# Fitting a nanobody to a helix and its neighboring strands on YdfG

A surface that mixes oily and polar groups poses a double problem: a binder must cover the nonpolar side chains closely without leaving a charge or a hydrogen-bonding group buried and unpaired. The site considered here belongs to YdfG, an NADP-dependent 3-hydroxy acid dehydrogenase from an unclassified member of the Muribaculaceae, and the sequence used may represent only one domain. It includes a helix bearing aliphatic, aromatic and basic side chains, along with nearby strands and loops.

Target sequence: MNILIIGATSGIGHCLWKYYVAKDHNVIVTGRRKELLENMAKNFPEHTHAILCDISHTKLLDNALASIIHKYGQIDLAIVCAGIGELNPNLDVETELSTLSVNVMGWANAVASIYRVFERQKSGHLVTVTSVQPSAIAY

Starting nanobody (VHH) sequence: QVQLQESGGGLVQAGGSLRLSCAASGNTISGYWVGWYRQAPGKEREFVAGIIGSSTDYADSVKGRFTISRDNAKNTVYLQMNSLKPEDTAVYYCAALNLRSLRFYWGQGTQVTVSS

A model of the two together, with the target as the first chain:
């Protein structure tokens, strides 16, 4: 599989990266911390593909996704690991917006851009893995 | 379906130790990712530690003080917490991800209070 992990440099994203590379999947890791991404790619060079990208910038993310599709053909699984904040459709919006403000735009941007890729592919799983309610979308 | 039950929380003095347990029922979790999160009042829930197979990861704030481990025979995951600080005061939640179905499960939480 070609697996995109956003937020792969720490937490559950880092755990999942190690798991999927050990099973010989192609894992694309994105983030803003160049040194951490480069170290991950050094540790598993055959299966780790690092892309430096600030997901809060729609054009940069769309360009990164386009380059992934050009190189690998498609994305089979995308895992979006939220930063400090969390997003859940069933939460009290006013209270939760104050706790999600740091990463809300980046998360929403990533979900929307990945959803458009999967809509065009007519395939793929999008999983959000956060501290509240992860969700999966399959086509 | 998996149900997760945390235990082992309580009140402890700074510098002390606690061992949290996350017991799973409904299915075996030996092939799952299992993690601990914590949430202090008024703060966001944050990652503490995770385990998949024998591979472990920790938040920087707990590295060297906390150890996650797994006992598959008991279908249980542990968090050994040493050198506790008042900043470690939170409700601790166990979480599990089925890596095949991508289903995610939360426990109910257990309170840890570290007094100075």

All structures and outcomes described here were computed, and no affinity was measured. Residues are numbered sequentially along each chain rather than by an antibody convention.

In the starting model, the nanobody's CDR1 and CDR2 lay along the target helix from Ile12 to Tyr19. CDR3 touched that helix too and reached across to the target's Val127, Val129 and Pro134, while framework residues met loops around target Gly11 and Ser131. Each candidate was made from the best design so far and compared with it.

## Candidate 1: W33I

Replacing Trp33 in CDR1 with isoleucine was strongly disfavored by the calculation. The tryptophan had rested against Ile12 and Cys15 of the target helix, whereas the variant could not be placed on the target with confidence. Isoleucine is also hydrophobic, but it probably lacked the reach and broad face of the indole ring. Trp33 was retained.

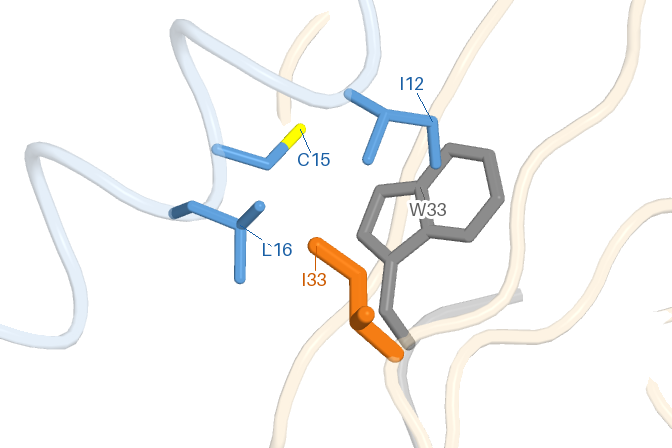
W33I is shown near target Ile12, Cys15 and Leu16, with the old side chain in gray, the new one in orange and target residues in blue. In every panel, a dashed line is a polar contact in that particular model; some don't hold up in repeat predictions, and the text doesn't count them.

## Candidate 2: L99F

With phenylalanine in place of Leu99 in CDR3, the candidate ranked far lower. Leucine had leaned on the target's Tyr19, and no reliable binding geometry emerged after the substitution. Pairing two aromatic rings can look attractive, but a rigid ring needs room and a suitable angle, which this spot may not have offered. Leu99 stayed.

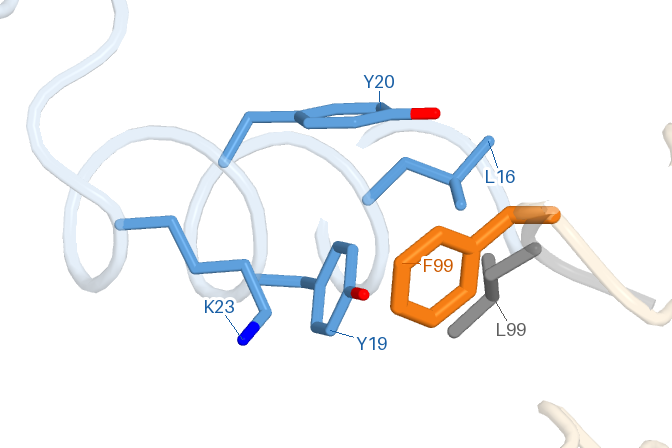
L99F, laid onto the earlier design's pose, is shown with target Leu16, Tyr19, Tyr20 and Lys23.

## Candidate 3: L99M

Methionine at the same position left the ranking essentially unchanged. Met99 kept the contact with target Tyr19 and also reached Leu16, although the nanobody's Arg45 lost its packing against target Ser131. Methionine is close to leucine in volume and flexible enough to adapt, which may explain why it was tolerated. With no clear gain, the starting design remained the best so far.

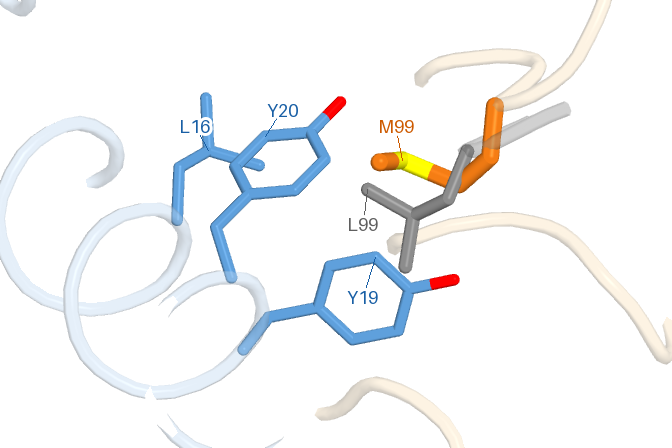
L99M is shown with target Leu16, Tyr19 and Tyr20.

## Candidate 4: Y32W

Exchanging Tyr32 in CDR1 for tryptophan made no appreciable difference to the prediction. Neither ring made a consistent contact with the target, even though the next nanobody residue, Trp33, did. Belonging to a CDR does not guarantee a place in the interface, and the larger ring apparently had nothing more to cover. The substitution was not carried forward.

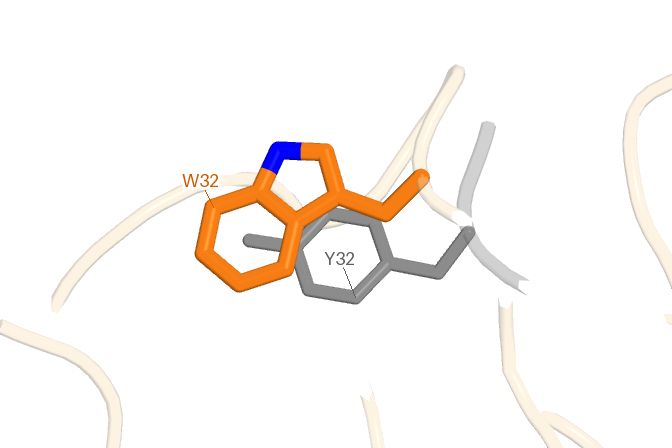
Y32W is shown with no target residue close enough to be drawn.

## Candidate 5: L99V

The candidate with valine at position 99 came out far behind in the prediction. Where leucine had reached target Tyr19, valine left the placement of the whole nanobody uncertain. It is shorter and branches right beside the backbone, so it may have fallen short of the helix or strained the loop. Together with the earlier variants, this suggested that shape mattered here as well as hydrophobicity, and leucine was kept.

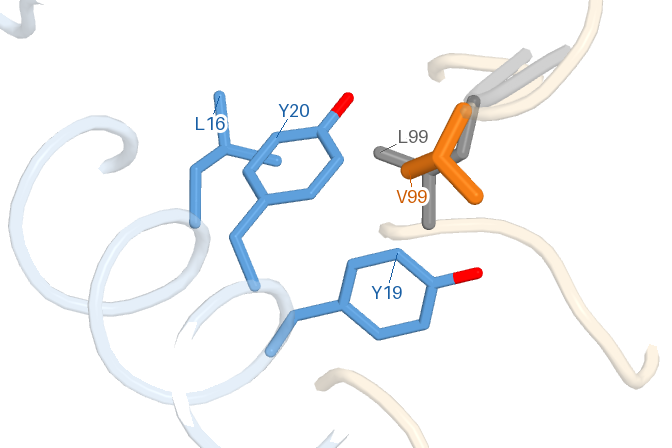
L99V is shown with target Leu16, Tyr19 and Tyr20.

## Candidate 6: W33V

Valine in place of Trp33 was inferior by the score. As with isoleucine, no dependable model of the complex took the place of the one in which tryptophan covered target Ile12 and Cys15. Both results fit a need for a large, flat side chain, though they did not explain why the smaller valine suffered the milder setback. The starting design still stood.

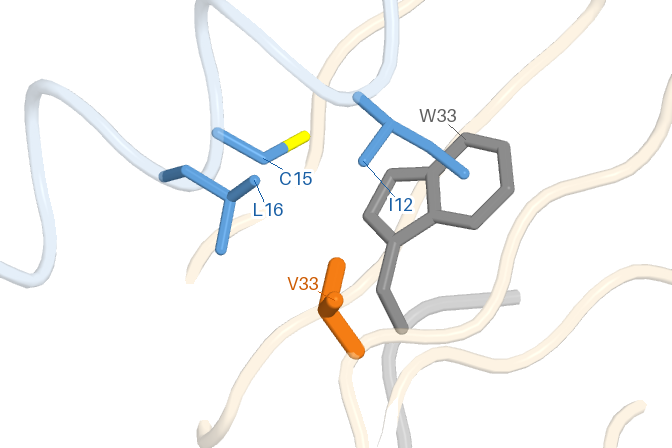
W33V is shown with target Ile12, Cys15 and Leu16.

## Candidate 7: L99W

Tryptophan at position 99 was predicted to weaken binding greatly. The variant had no well-defined position on the target, so nothing could be identified as replacing leucine's contact with target Tyr19. Since both a shorter side chain and bulkier rings had now fared poorly, the likeliest reading was a space suited to a medium-sized, flexible group. Leu99 remained.

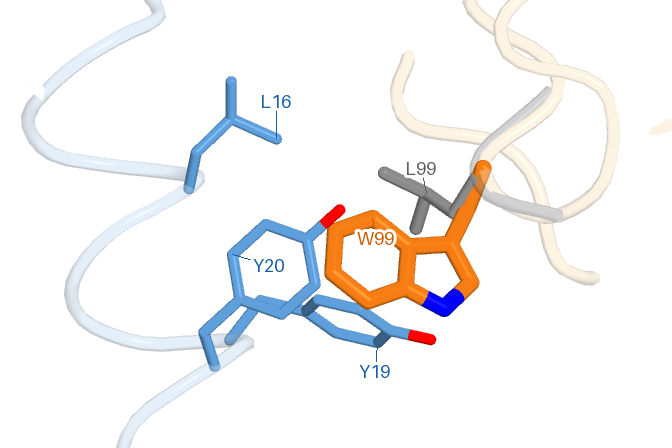
L99W, laid onto the earlier design's pose, is shown with target Leu16, Tyr19 and Tyr20.

## Candidate 8: T56I

Changing Thr56 in CDR2 to isoleucine was favored by the calculation. Both residues hydrogen-bonded to target Lys18 through their backbone, an interaction that does not require a particular side chain. The differences appeared elsewhere. The nanobody's Ser55 gained a hydrogen bond to the backbone of target Cys15 and packed against Tyr19, while its Trp33 picked up target Leu16 as its Leu97 drew away from that residue.

Isoleucine keeps threonine's branched shape but lacks the hydroxyl, and it may have helped indirectly by settling the loop against the helix. This candidate became the best design so far.

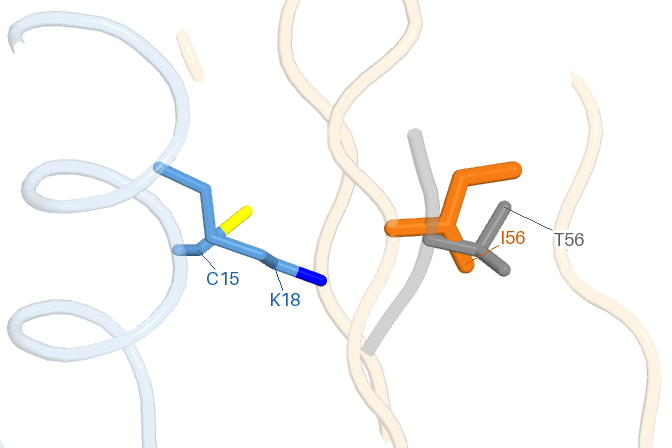
T56I is shown with target Cys15 and Lys18.

## Candidate 9: L97G

Removing the side chain of Leu97 in CDR3 by substituting glycine lowered the ranking sharply. The leucine had only grazed target Ile12 and Leu16, yet without it the complex could not be modelled confidently. Such light contacts hardly account for so large an effect. Leucine may have supported neighboring side chains, or glycine may have made the loop too flexible. The substitution was discarded.

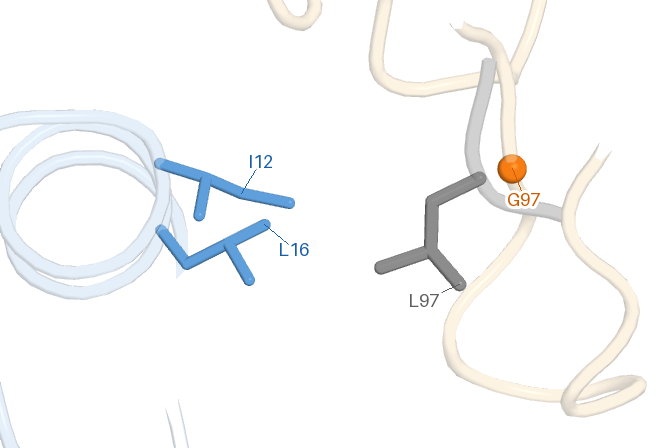
L97G, laid onto the earlier design's pose, is shown with target Ile12 and Leu16.

## Candidate 10: D57E

Lengthening Asp57 in CDR2 to glutamate was predicted to strengthen binding. Aspartate had formed a salt bridge with target Lys18, hydrogen-bonded to His14 and to the backbone of Cys15, and packed against His14 and Cys15. Glutamate gave up the bond to the backbone, kept the other interactions and extended its packing to target Gly11.

The extra methylene plausibly let the carboxylate meet its partners more comfortably while covering more of the surface. Glu57 joined Ile56 in the best design so far.

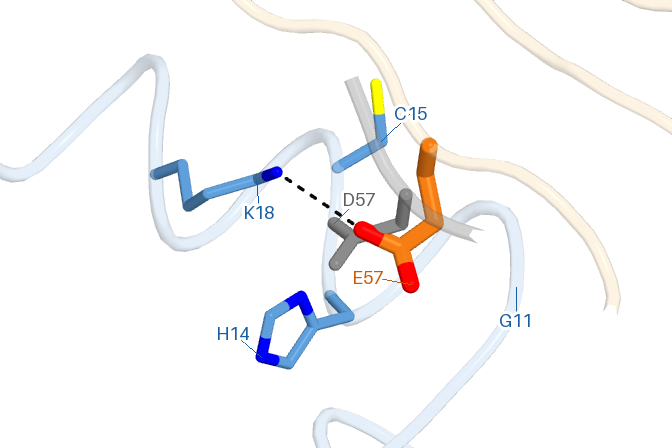
D57E is shown with target Gly11, His14, Cys15 and Lys18.

## Candidate 11: L102F

Phenylalanine in place of Leu102 in CDR3 ranked about level with the best design so far. Both side chains lay against Leu77, His125 and Val127 on the target's strands, and the nanobody's Phe104 lost its contact with target Val129 in the variant. This patch evidently had room for a ring, but filling it brought no net benefit, so leucine was left in place.

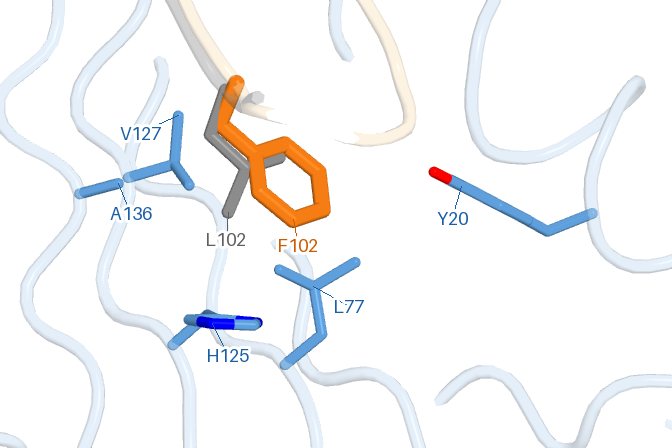
L102F is shown with target Tyr20, Leu77, His125, Val127 and Ala136.

## Candidate 12: F104Y

Adding a hydroxyl to Phe104 in CDR3, making it tyrosine, put the candidate behind in the prediction. Phenylalanine had packed against target Val129, and tyrosine touched both Val129 and Pro134, so lost packing was not the evident cause. The hydroxyl made no hydrogen bond to the target and may have been costly to bury among nonpolar groups. Phe104 was retained.

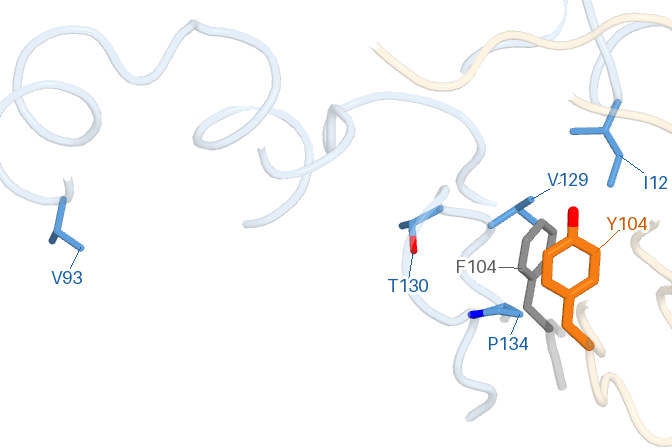
F104Y is shown with target Ile12, Val93, Val129, Thr130 and Pro134.

## Candidate 13: I52V, I56T, E57D and R103E

The combination of I52V, I56T and E57D in CDR2 with R103E in CDR3 ranked lower. Val52 touched target Tyr19 as isoleucine had, and position 103 made no lasting target contact with either charge. Thr56 kept the backbone hydrogen bond to target Lys18, while Asp57 regained its bond to the backbone of target Cys15 but no longer reached Gly11. The nanobody's Ser55 lost its interactions with target Cys15 and Tyr19.

Undoing two previously favored substitutions was a plausible cause, although the four changes could not be separated. None was carried forward.

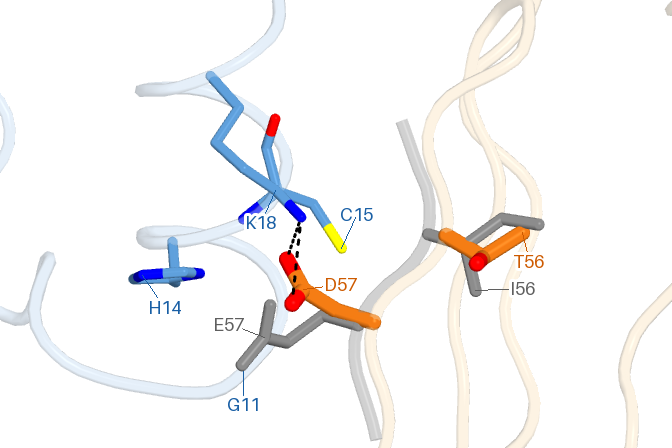
E57D and I56T are shown with target Gly11, His14, Cys15 and Lys18.

## Candidate 14: F104L

Leucine at position 104 was heavily disfavored by the calculation. Phenylalanine's packing against target Val129 gave way to a complex with no trustworthy orientation. Leucine preserves nonpolar character but is smaller and lacks a flat face. Read alongside the tyrosine result, this suggested that the position needed a ring without a polar tip, and Phe104 stayed.

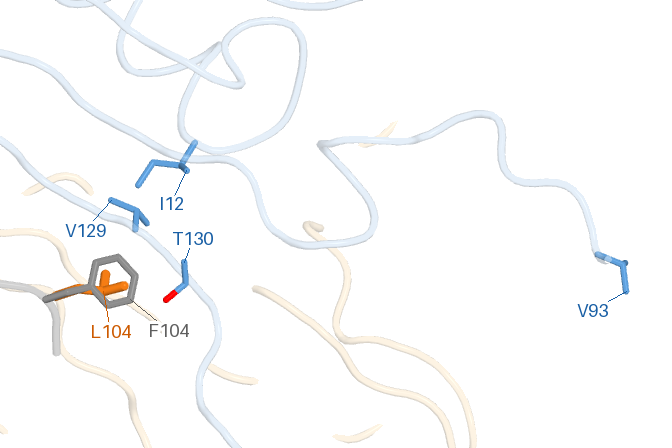
F104L is shown with target Ile12, Val93, Val129 and Thr130.

## Candidate 15: I52V, G53D, S55F and L102Y

The combination of I52V, G53D and S55F in CDR2 with L102Y in CDR3 was superior by the score. Val52 preserved the contact with target Tyr19, and Asp53 packed against that ring where glycine had made no regular contact. Phe55 gave up serine's hydrogen bond to the backbone of target Cys15 but spread across Lys18, Tyr19 and Ala22. Tyr102 occupied the same patch as leucine, against target Leu77, His125 and Val127.

Broader coverage of the helix was a reasonable explanation, since a phenyl ring can lie against both a tyrosine and the hydrocarbon stem of a lysine. No substitution was tested alone, however, so none could be given the credit. All four entered the best design so far.

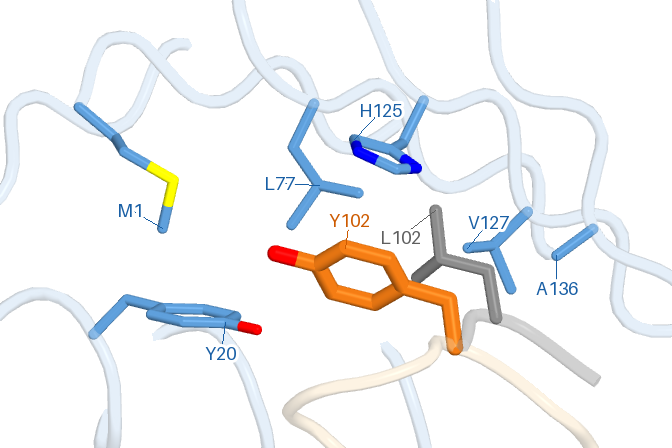
L102Y is shown with target Met1, Tyr20, Leu77, His125, Val127 and Ala136.

## Candidate 16: L99F

Phenylalanine at position 99, tried in this new background, again ranked lower, though less severely than before. This time the complex could be modelled: leucine had packed against target Leu16 and Tyr19, and phenylalanine touched these and Tyr20 as well. The wider contact did not explain the drop, but the result was consistent with a ring fitting awkwardly in a space suited to leucine or methionine. Leu99 was kept.

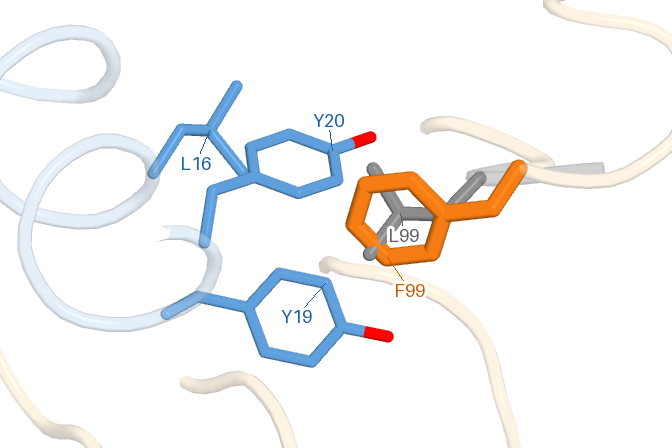
L99F is shown with target Leu16, Tyr19 and Tyr20.

## The resulting design

The best design overall was candidate 15, carrying I52V, G53D, S55F, T56I, D57E and L102Y. It ranked far higher than the starting nanobody, and its interface was predicted with confidence.

Final nanobody sequence: QVQLQESGGGLVQAGGSLRLSCAASGNTISGYWVGWYRQAPGKEREFVAGIVDSFIEYADSVKGRFTISRDNAKNTVYLQMNSLKPEDTAVYYCAALNLRSYRFYWGQGTQVTVSS

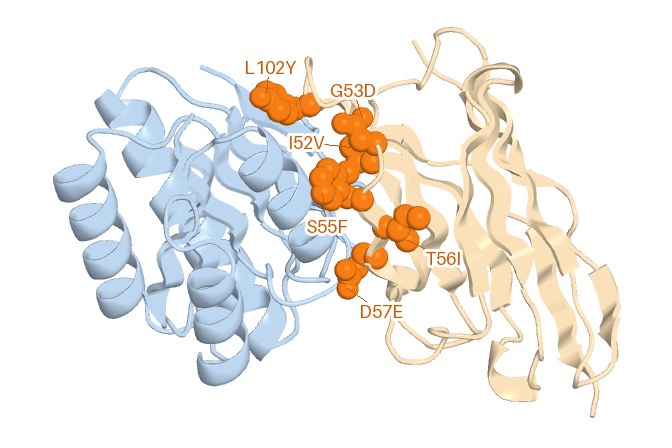
The whole final complex is shown with the target in pale blue, the nanobody in pale orange and the side chains that differ from the start as orange spheres.

## What this target asks of a binder

Along the target helix, the predictions favored tryptophan at nanobody position 33, covering Ile12, Cys15 and Leu16, and leucine at 99, against Leu16 and Tyr19, with methionine an equivalent alternative. They preferred glutamate to aspartate at 57, facing target His14 and Lys18, and isoleucine to threonine at 56, where the backbone made the contact. Val52, Asp53 and Phe55, gathered around target Tyr19, were supported only as a set with Tyr102.

On the target's strands, the predictions favored phenylalanine at nanobody position 104, against Val129 and the adjoining loop's Pro134. Position 102 accepted leucine or an aromatic ring over target Leu77, His125 and Val127. Framework residues Arg45, Phe47 and Trp106 completed the modelled interface but were never varied.

The changes to avoid, by these predictions, were small branched side chains at 33, valine or aromatic rings at 99, glycine at 97, and either adding a hydroxyl or removing the ring at 104. Across the site, the calculation favored well-fitted nonpolar side chains and a carboxylate within easy reach of its partners, and extra bulk or wider contact alone did not ensure a higher rank.